Q: What is the target?

A: A DUF1573 domain-containing protein from Bacteroidota, possibly just one domain of it. The binder is a nanobody.

Q: Here is the target sequence: MKHFWLRSFTWPLLLFFAIHTDGALVRWTNGTEHDFGELRLGRTAVHRFVFENTTSEPIVLQTVRTECGCTVADWSEEPIRPQQKSEVVIEFHADQSGYFRKKIKVYFDRQRRAELLWISGTVQ

And the starting nanobody: QVQLVETGGGLVQPGGSLRLSCAASGFTFSTAYMGWARQVPGKGLEWVSYILFSGTIYYQDSVKGRFTISRDNAKSTVYLQMNSLKPEDTAVYYCATRYYSGSSGEVRISWGQGTQVTVSS

The predicted pose of the binder on its target:
Amino acid sequence: MKHFWLRSFTWPLLLFFAIHTDGALVRWTNGTEHDFGELRLGRTAVHRFVFENTTSEPIVLQTVRTECGCTVADWSEEPIRPQQKSEVVIEFHADQSGYFRKKIKVYFDRQRRAELLWISGTVQ
Amino acid sequence: QVQLVETGGGLVQPGGSLRLSCAASGFTFSTAYMGWARQVPGKGLEWVSYILFSGTIYYQDSVKGRFTISRDNAKSTVYLQMNSLKPEDTAVYYCATRYYSGSSGEVRISWGQGTQVTVSS
Repeated sequence: MKHFWLRSFTWPLLLFFAIHTDGALVRWTNGTEHDFGELRLGRTAVHRFVFENTTSEPIVLQTVRTECGCTVADWSEEPIRPQQKSEVVIEFHADQSGYFRKKIKVYFDRQRRAELLWISGTVQ
Repeated sequence: QVQLVETGGGLVQPGGSLRLSCAASGFTFSTAYMGWARQVPGKGLEWVSYILFSGTIYYQDSVKGRFTISRDNAKSTVYLQMNSLKPEDTAVYYCATRYYSGSSGEVRISWGQGTQVTVSS
């Protein structure tokens, strides 16, 4: 046997990678964190978080919960088919000076835990 | 108090046009999702069109090319221009909003009372 024991790295590695991808509901294609940098007081800033349905069934984005009225989100009501992309659009209102880091909770119909997104920056 | 008041419904012949309006108050309109749903007789409630504050617009397939949604933030009003109307467009049309209220970051949904659209010879 087996003189192919060096080839066994290929087989276990492929199974290992497949196992790591089977548990995720969505893949956030441009990351889960966004830094707006410096913002002037009173400014509105926008960022789009893009995700892909990595499951074999349609999923529905049910709601997006933010920490304050300073952060609002838009999302599509349509079911997202397998391998289809969609987005969560975040609008941040820079109404208080200083550093901020805000959590955004995205809830889907197929998963009890929220997906977590973050925005940060400094208002001056 | 959130209010959504629809106008512009009525009776129209096939091929005709109507323009629905929805005047909104009681929330920050410029950062709200605005949309139209309809209750077709014998079927459930279905989304017709919506416009996100980001500018993204959705139309259900059966109305694409015939219906146009728009918003006027200065007047806190959303419109649905309905052209080339068909008998299957007969429904009660509801204005809806999805908006963030309060300091808690919670989303709320409000509906208008509806306006009847009837497309018949």

Where do they meet?

A: Mainly along the target's strands and loops from Gln62 to Glu78, where hydrophobic Val72 and Trp75 lie near acidic Asp74 and Glu77. Numbering is sequential along each chain, not by an antibody scheme. All structures and binding effects here are predicted from modelled interfaces, not measured.

Q: Take Glu106Gln with Ile109Tyr, in the binder's CDR3. Glu106 forms a salt bridge with the target's Arg65, while Ile109 has no lasting contact. Is binding tightened or loosened?

A: Tightened greatly, by the look of the prediction, so this becomes the current lead. Gln106 still rests against Arg65 without the salt bridge, and Tyr109 hydrogen-bonds to the target's Glu77. That new bond plausibly helps, though the changes are not separated.

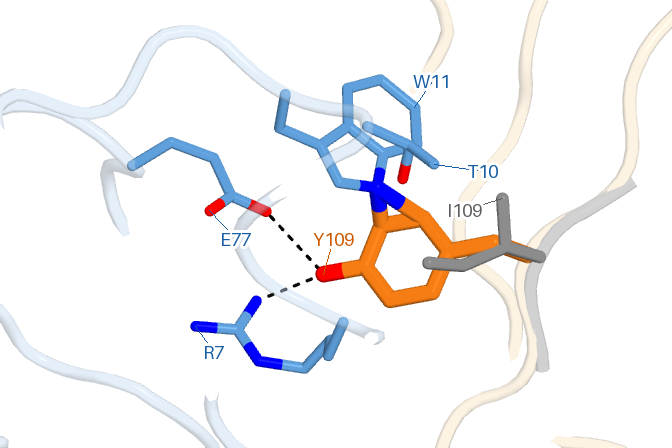
Ile109Tyr near the target's Glu77, with the old binder laid onto the new pose; old side chains are gray, new ones orange and target residues blue. Here and below, any dashes link polar atoms that lie close in one sampled model; the discussion ignores those that don't recur across predictions.

Q: Next, Tyr100Phe with Tyr109Glu. In CDR3, Tyr100 bonds to the target's Val64 backbone and lies against Thr66, Val72, Ala73 and Trp75, while Tyr109 holds Glu77. Does this compromise binding relative to the current lead?

A: Yes, severely, in the prediction. No reliable pose emerges. Phenylalanine lacks the hydroxyl to bond with Val64, and glutamate would face the like charge of Glu77; either could be responsible.

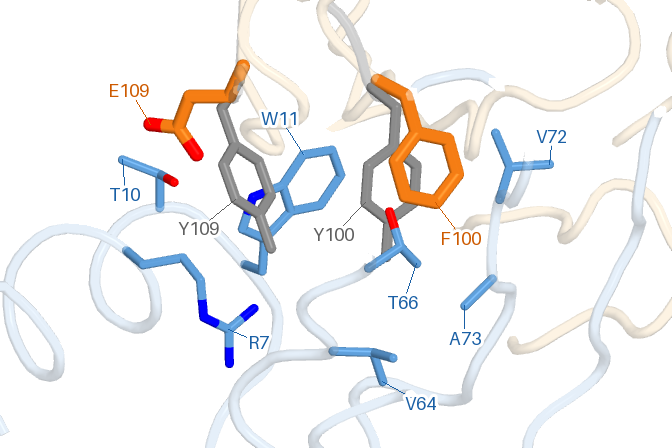
Tyr100Phe and Tyr109Glu laid onto the earlier pose, near the target's Trp11, Val64, Thr66 and Val72.

Q: Tyr33Glu with Tyr109Leu alters CDR1 and CDR3 residues that both touch the target's Glu77. Is the effect on affinity positive, negative or null?

A: Strongly negative, as computed, with no dependable placement of the binder. Glu33 may be repelled by Glu77, and a leucine side chain cannot hydrogen-bond to it.

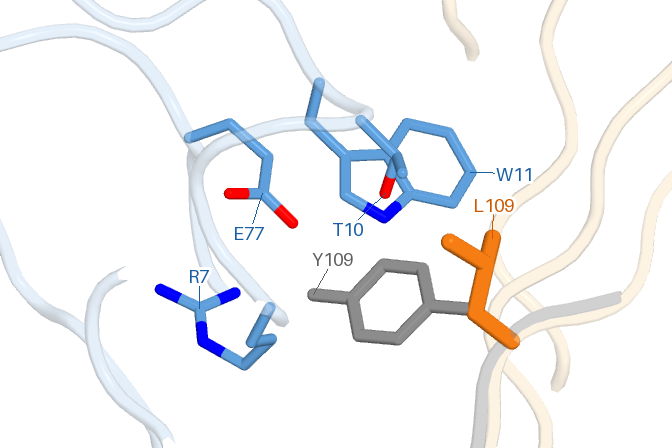
Tyr109Leu laid onto the earlier pose, near the target's Trp11 and Glu77.

Q: What about Gly105Gln with Tyr109Gln? Gly105, in CDR3, bonds backbone to backbone with the target's Thr66, and Tyr109 bonds to Glu77. Tighter or looser?

A: Much looser, the model suggests. Gln105 bonds to Thr66 and the target's Cys68 backbone, but Gln109 finds no stable partner. The binder shifts, losing bonds from its Ser54 to Asp74 and its Tyr50 to Glu78. The local gains apparently cannot offset these losses.

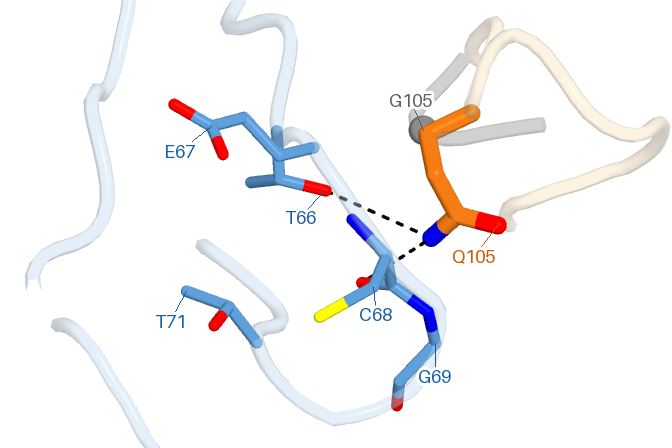
Gly105Gln beside the target's Thr66, Glu67 and Cys68.

Q: Now Thr31Ile with Tyr50His. Thr31, in CDR1, rests on the target's Val72; Tyr50, in CDR2, packs against and hydrogen-bonds with Glu77 and Glu78. Does binding suffer?

A: Yes, it is predicted to be weaker. Ile31 keeps the Val72 contact, but His50 only grazes Glu78, and the binder's Ser54 leaves the target's Val89. Histidine is probably too short to make tyrosine's bonds.

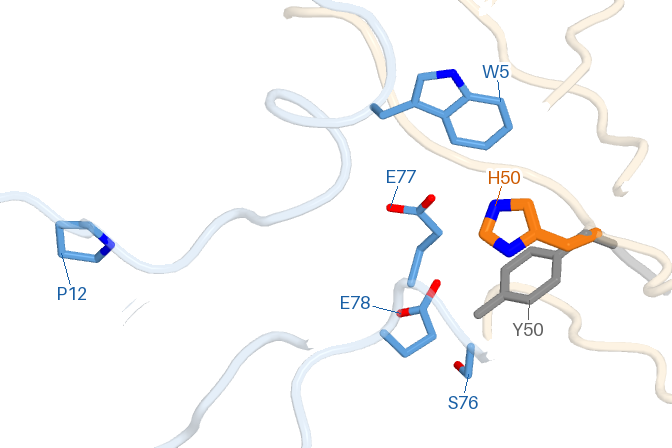
Tyr50His near the target's Ser76, Glu77 and Glu78.

Q: Consider Thr31Lys with Leu52Phe. Thr31 touches the target's Val72, and Leu52, in CDR2, sits against Asp74 and Trp75. Positive, negative or null?

A: Negative by a wide predicted margin. Lys31 keeps Val72 and reaches the target's His93, while Phe52 retains only Asp74. The binder's Tyr50 loses its bond to the Glu78 backbone, and Ser54 its Val89 contact. The ring may crowd CDR2, though lysine could also contribute.

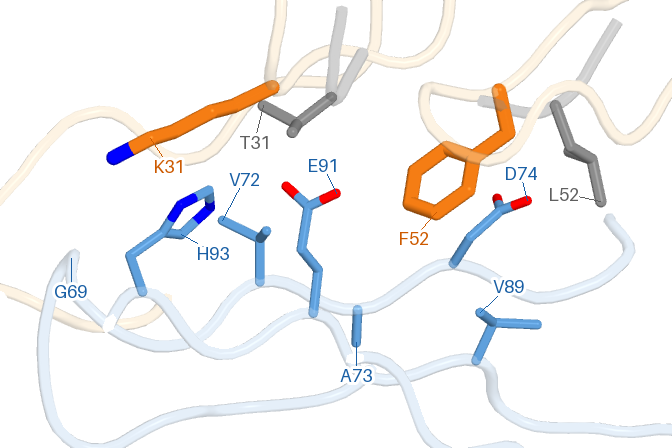
Thr31Lys and Leu52Phe near the target's Val72, Asp74 and His93.

Q: Do Ser103Asn and Tyr109Arg tighten or loosen binding? Ser103, in CDR3, skims the target's loop from Glu67 to Gly69, and Tyr109 bonds to Glu77.

A: Seemingly neither, by the prediction, and the current lead stays. Asn103 remains peripheral, while Arg109 forms a salt bridge with Glu77. That suggests a positive charge can stand in for the tyrosine hydroxyl.

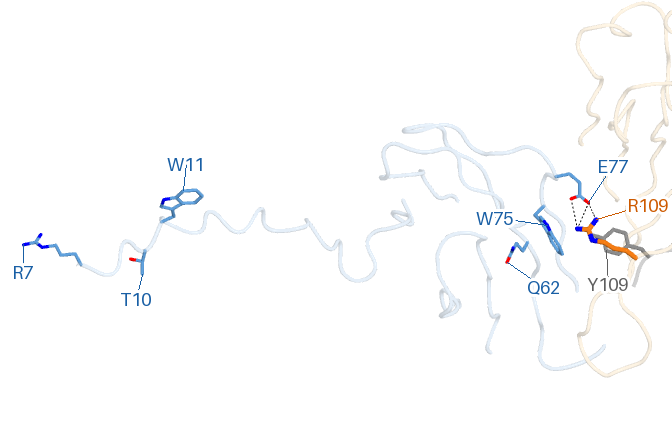
Tyr109Arg near the target's Gln62, Trp75 and Glu77.

Q: Then Leu52Thr with Val107Leu. Leu52 contacts the target's Asp74 and Trp75, and Val107, in CDR3, also leans on Trp75. Is binding compromised?

A: Yes, heavily, as modelled. Thr52 hydrogen-bonds to Asp74 but leaves Trp75, which Leu107 only brushes. The pose moves: the binder's Tyr33 trades Glu77 for Asp74 and Trp75, and Tyr50 loses its bonds to the Glu77 and Glu78 backbone. The new bonds seem to come at the cost of a better arrangement.

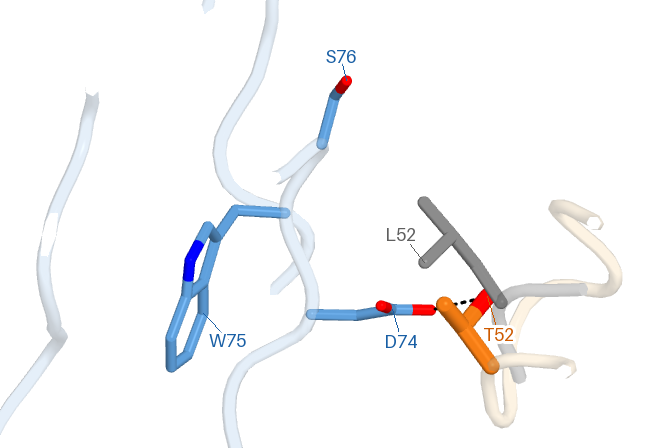
Leu52Thr beside the target's Asp74, Trp75 and Ser76.

Q: And Leu52Tyr alone, at that same spot against the target's Asp74 and Trp75? Which way does affinity go?

A: The computed effect is negative. Tyr52 keeps those contacts, adds Ser76 and bonds to the Glu77 backbone. However, the binder's Tyr50 loses its bonds to the target backbone, and its Phe53 comes off Val72. The larger residue appears to displace useful neighbours.

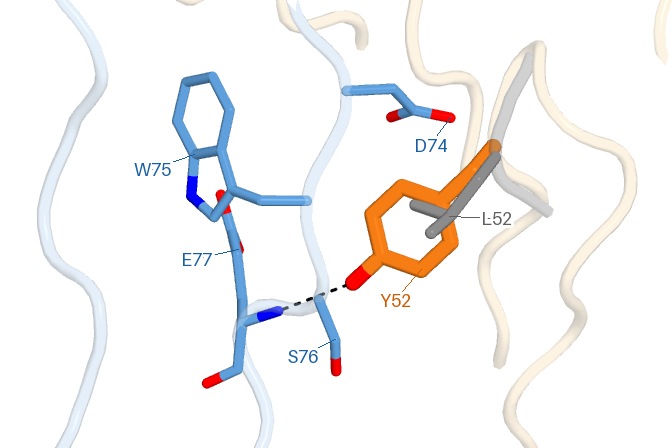
Leu52Tyr along the target's Asp74 to Glu77.

Q: Gly105Asp with Tyr109Leu changes the binder residues bonded to the target's Thr66 backbone and to Glu77. Tightened or loosened?

A: Loosened sharply, going by the prediction, which yields no trustworthy pose. Leucine gives up the Glu77 bond, and aspartate might be unwelcome near the target's Glu67. Their shares are unclear.

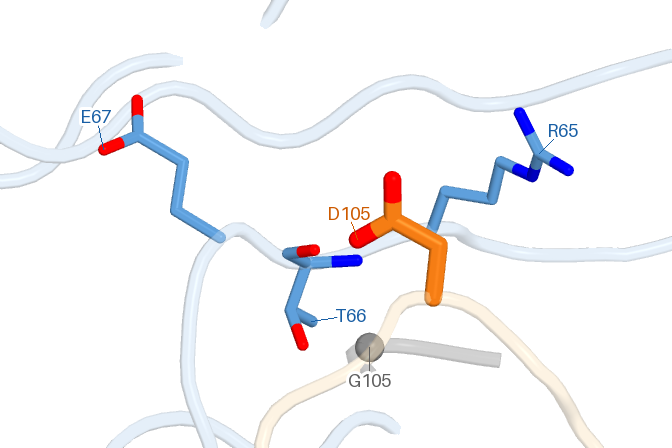
Gly105Asp laid onto the earlier pose, near the target's Arg65, Thr66 and Glu67.

Q: Tyr100Met replaces the residue that bonds to the target's Val64 and covers Thr66, Val72, Ala73 and Trp75. Does it compromise binding?

A: Yes, the predicted loss is large. Met100 reaches only Thr66 and Val72. The binder's Thr31 also leaves Val72, and Tyr50 loses a bond to Glu78. This patch seems to favor a broad ring with a hydroxyl, consistent with the phenylalanine variant.

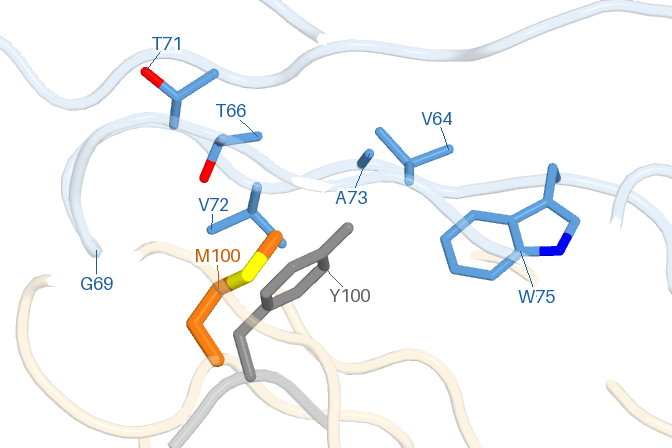
Tyr100Met among the target's Val64, Thr66, Val72, Ala73 and Trp75.

Q: What of Tyr33Glu by itself, where tyrosine lies against the target's Glu77? Positive, negative or null?

A: Very negative in the model, which settles on no pose. This change therefore suffices without Tyr109Leu, probably because it puts a carboxylate near the target's Asp74 and Glu77.

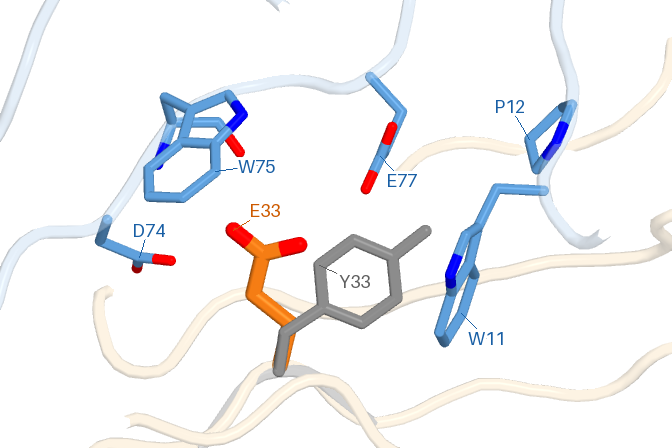
Tyr33Glu laid onto the earlier pose, near the target's Asp74, Trp75 and Glu77.

Q: Take Ser54Tyr with Arg98Tyr. Ser54, in CDR2, bonds to the target's Asp74 and touches Val89. Arg98, in CDR3, forms salt bridges with Asp74 and Glu77, packs against Trp75 and bonds to its backbone. Tighter or looser?

A: Far looser, it is predicted, with no convincing pose. Removing arginine takes away the charge that complements those acids, and tyrosine may be too bulky at 54. Neither change is tested alone.

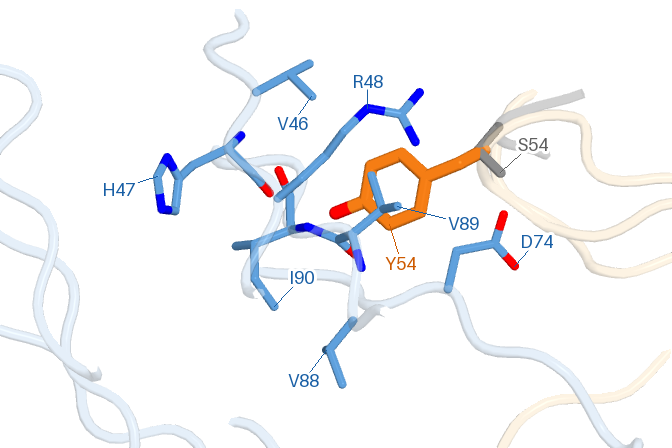
Ser54Tyr laid onto the earlier pose, near the target's Arg48, Asp74 and Val89.

Q: Leu52Gly removes the side chain that rests on the target's Asp74 and Trp75. Does that compromise binding?

A: No, it is a predicted improvement and becomes the current lead. Gly52 hardly touches Asp74, and the pose shifts. No new contact explains the gain. Perhaps having no side chain lets CDR2 settle more comfortably, which would fit the poorer results with phenylalanine, threonine and tyrosine.

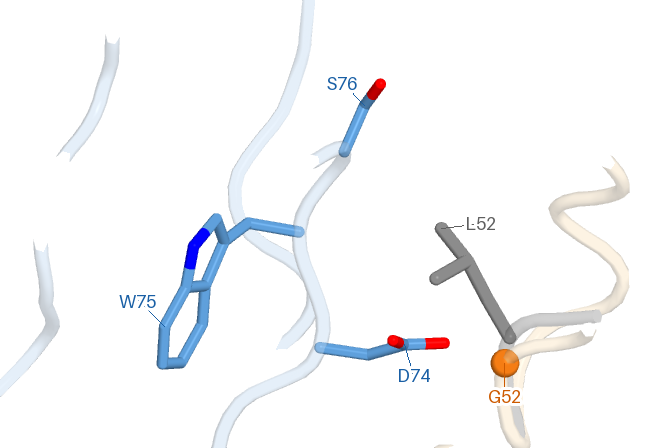
Leu52Gly beside the target's Asp74, Trp75 and Ser76.

Q: Now Tyr33Leu with Gln106Thr. Tyr33 has been lying against the target's Glu77, and Gln106 against Arg65. What is the effect on affinity?

A: Positive, as computed, and both changes join the current lead. Leu33 only lightly touches Asp74, Trp75 and Glu77, Thr106 keeps the Arg65 contact, and the binder's Tyr109 now packs against Glu77 as well as bonding to it. A smaller, uncharged residue at 33 may make room without glutamate's repulsion, though Thr106 could share the credit.

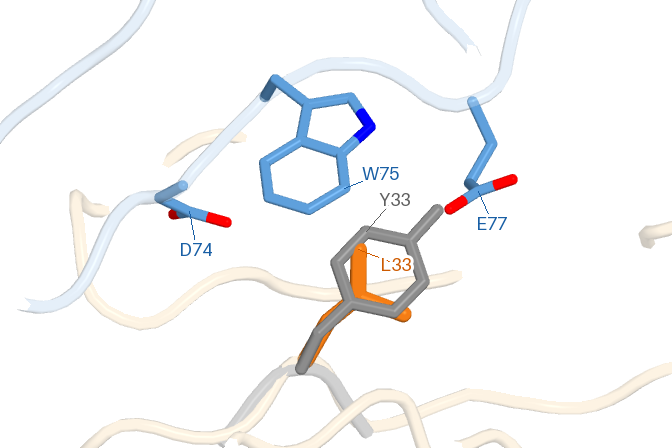
Tyr33Leu near the target's Asp74, Trp75 and Glu77.

Q: Do Ser104Asp and Gly105Arg tighten or loosen binding? In CDR3, Ser104 just brushes the target's Thr66, and Gly105 bonds to its backbone.

A: Apparently neither, in the prediction, so the current lead stands. Asp104 makes no persistent contact. Arg105 preserves the backbone bond and lies along the target's Thr66, Glu67 and Cys68. Glycine thus seems dispensable, and the earlier losses with changes at 105 may owe much to replacing Tyr109.

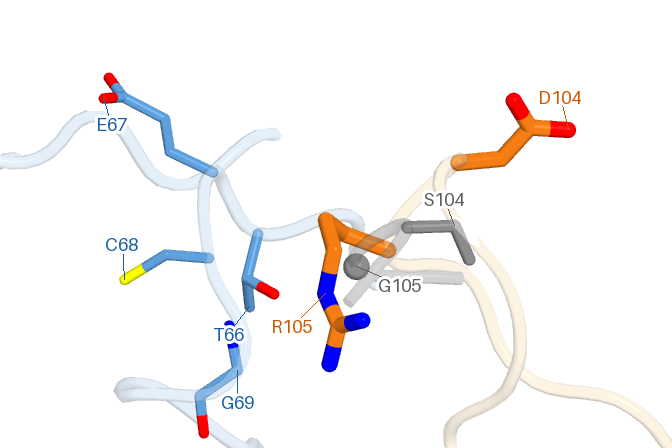
Gly105Arg and Ser104Asp beside the target's Thr66 to Gly69.

Q: Consider Gly52Glu with Tyr109Trp. Gly52 scarcely meets the target's Asp74, while Tyr109 bonds to and packs against Glu77. Is binding compromised?

A: Yes, the expected loss is large, and no credible pose appears. Glu52 would bring bulk and negative charge beside Asp74, while tryptophan lacks the hydroxyl that suits Glu77. Either might account for it.

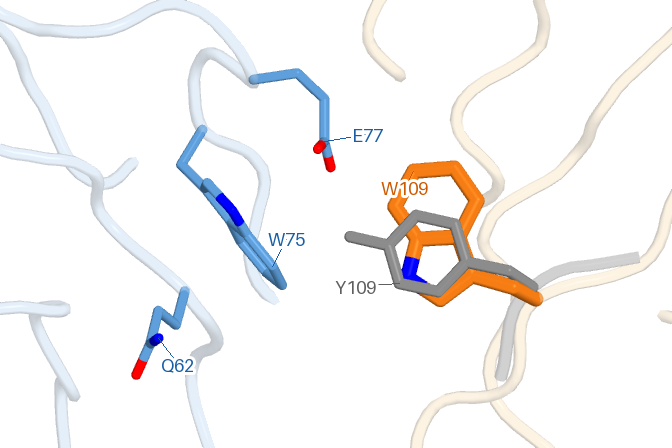
Tyr109Trp laid onto the earlier pose, near the target's Gln62, Trp75 and Glu77.

Q: Which design is best overall?

A: The one carrying Tyr33Leu, Leu52Gly, Glu106Thr and Ile109Tyr. It is predicted to bind far better than the start, with a confidently modelled interface.

Its sequence is: QVQLVETGGGLVQPGGSLRLSCAASGFTFSTALMGWARQVPGKGLEWVSYIGFSGTIYYQDSVKGRFTISRDNAKSTVYLQMNSLKPEDTAVYYCATRYYSGSSGTVRYSWGQGTQVTVSS

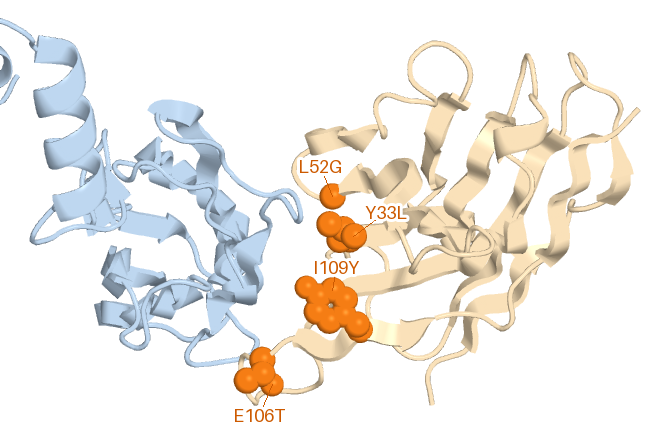
The final complex, with the target pale blue, the binder pale orange and side chains that differ from the start as orange spheres.

Q: What does this target want from a binder?

A: The predictions favor positive charge and hydrogen-bond donors facing its acids: Arg98 between the target's Asp74 and Glu77, and tyrosine or arginine at 109 for Glu77. They favor Tyr100 across the target's Val72 and Trp75 with its bond to Val64, and Tyr50 reaching the Glu77 and Glu78 backbone. The binder's Phe53 and Ser54 hold the strand around Asp74, and Val107 rests on Trp75, though these are less directly tested.

Elsewhere in the binder, glycine is preferred at 52 and uncharged leucine works at 33. Position 106 can do without a salt bridge, and 103 to 105 tolerate some variation. The predictions argue against acidic side chains facing the target's Asp74 or Glu77, bulk at 52, and new contacts gained by dislodging the binder's Tyr50.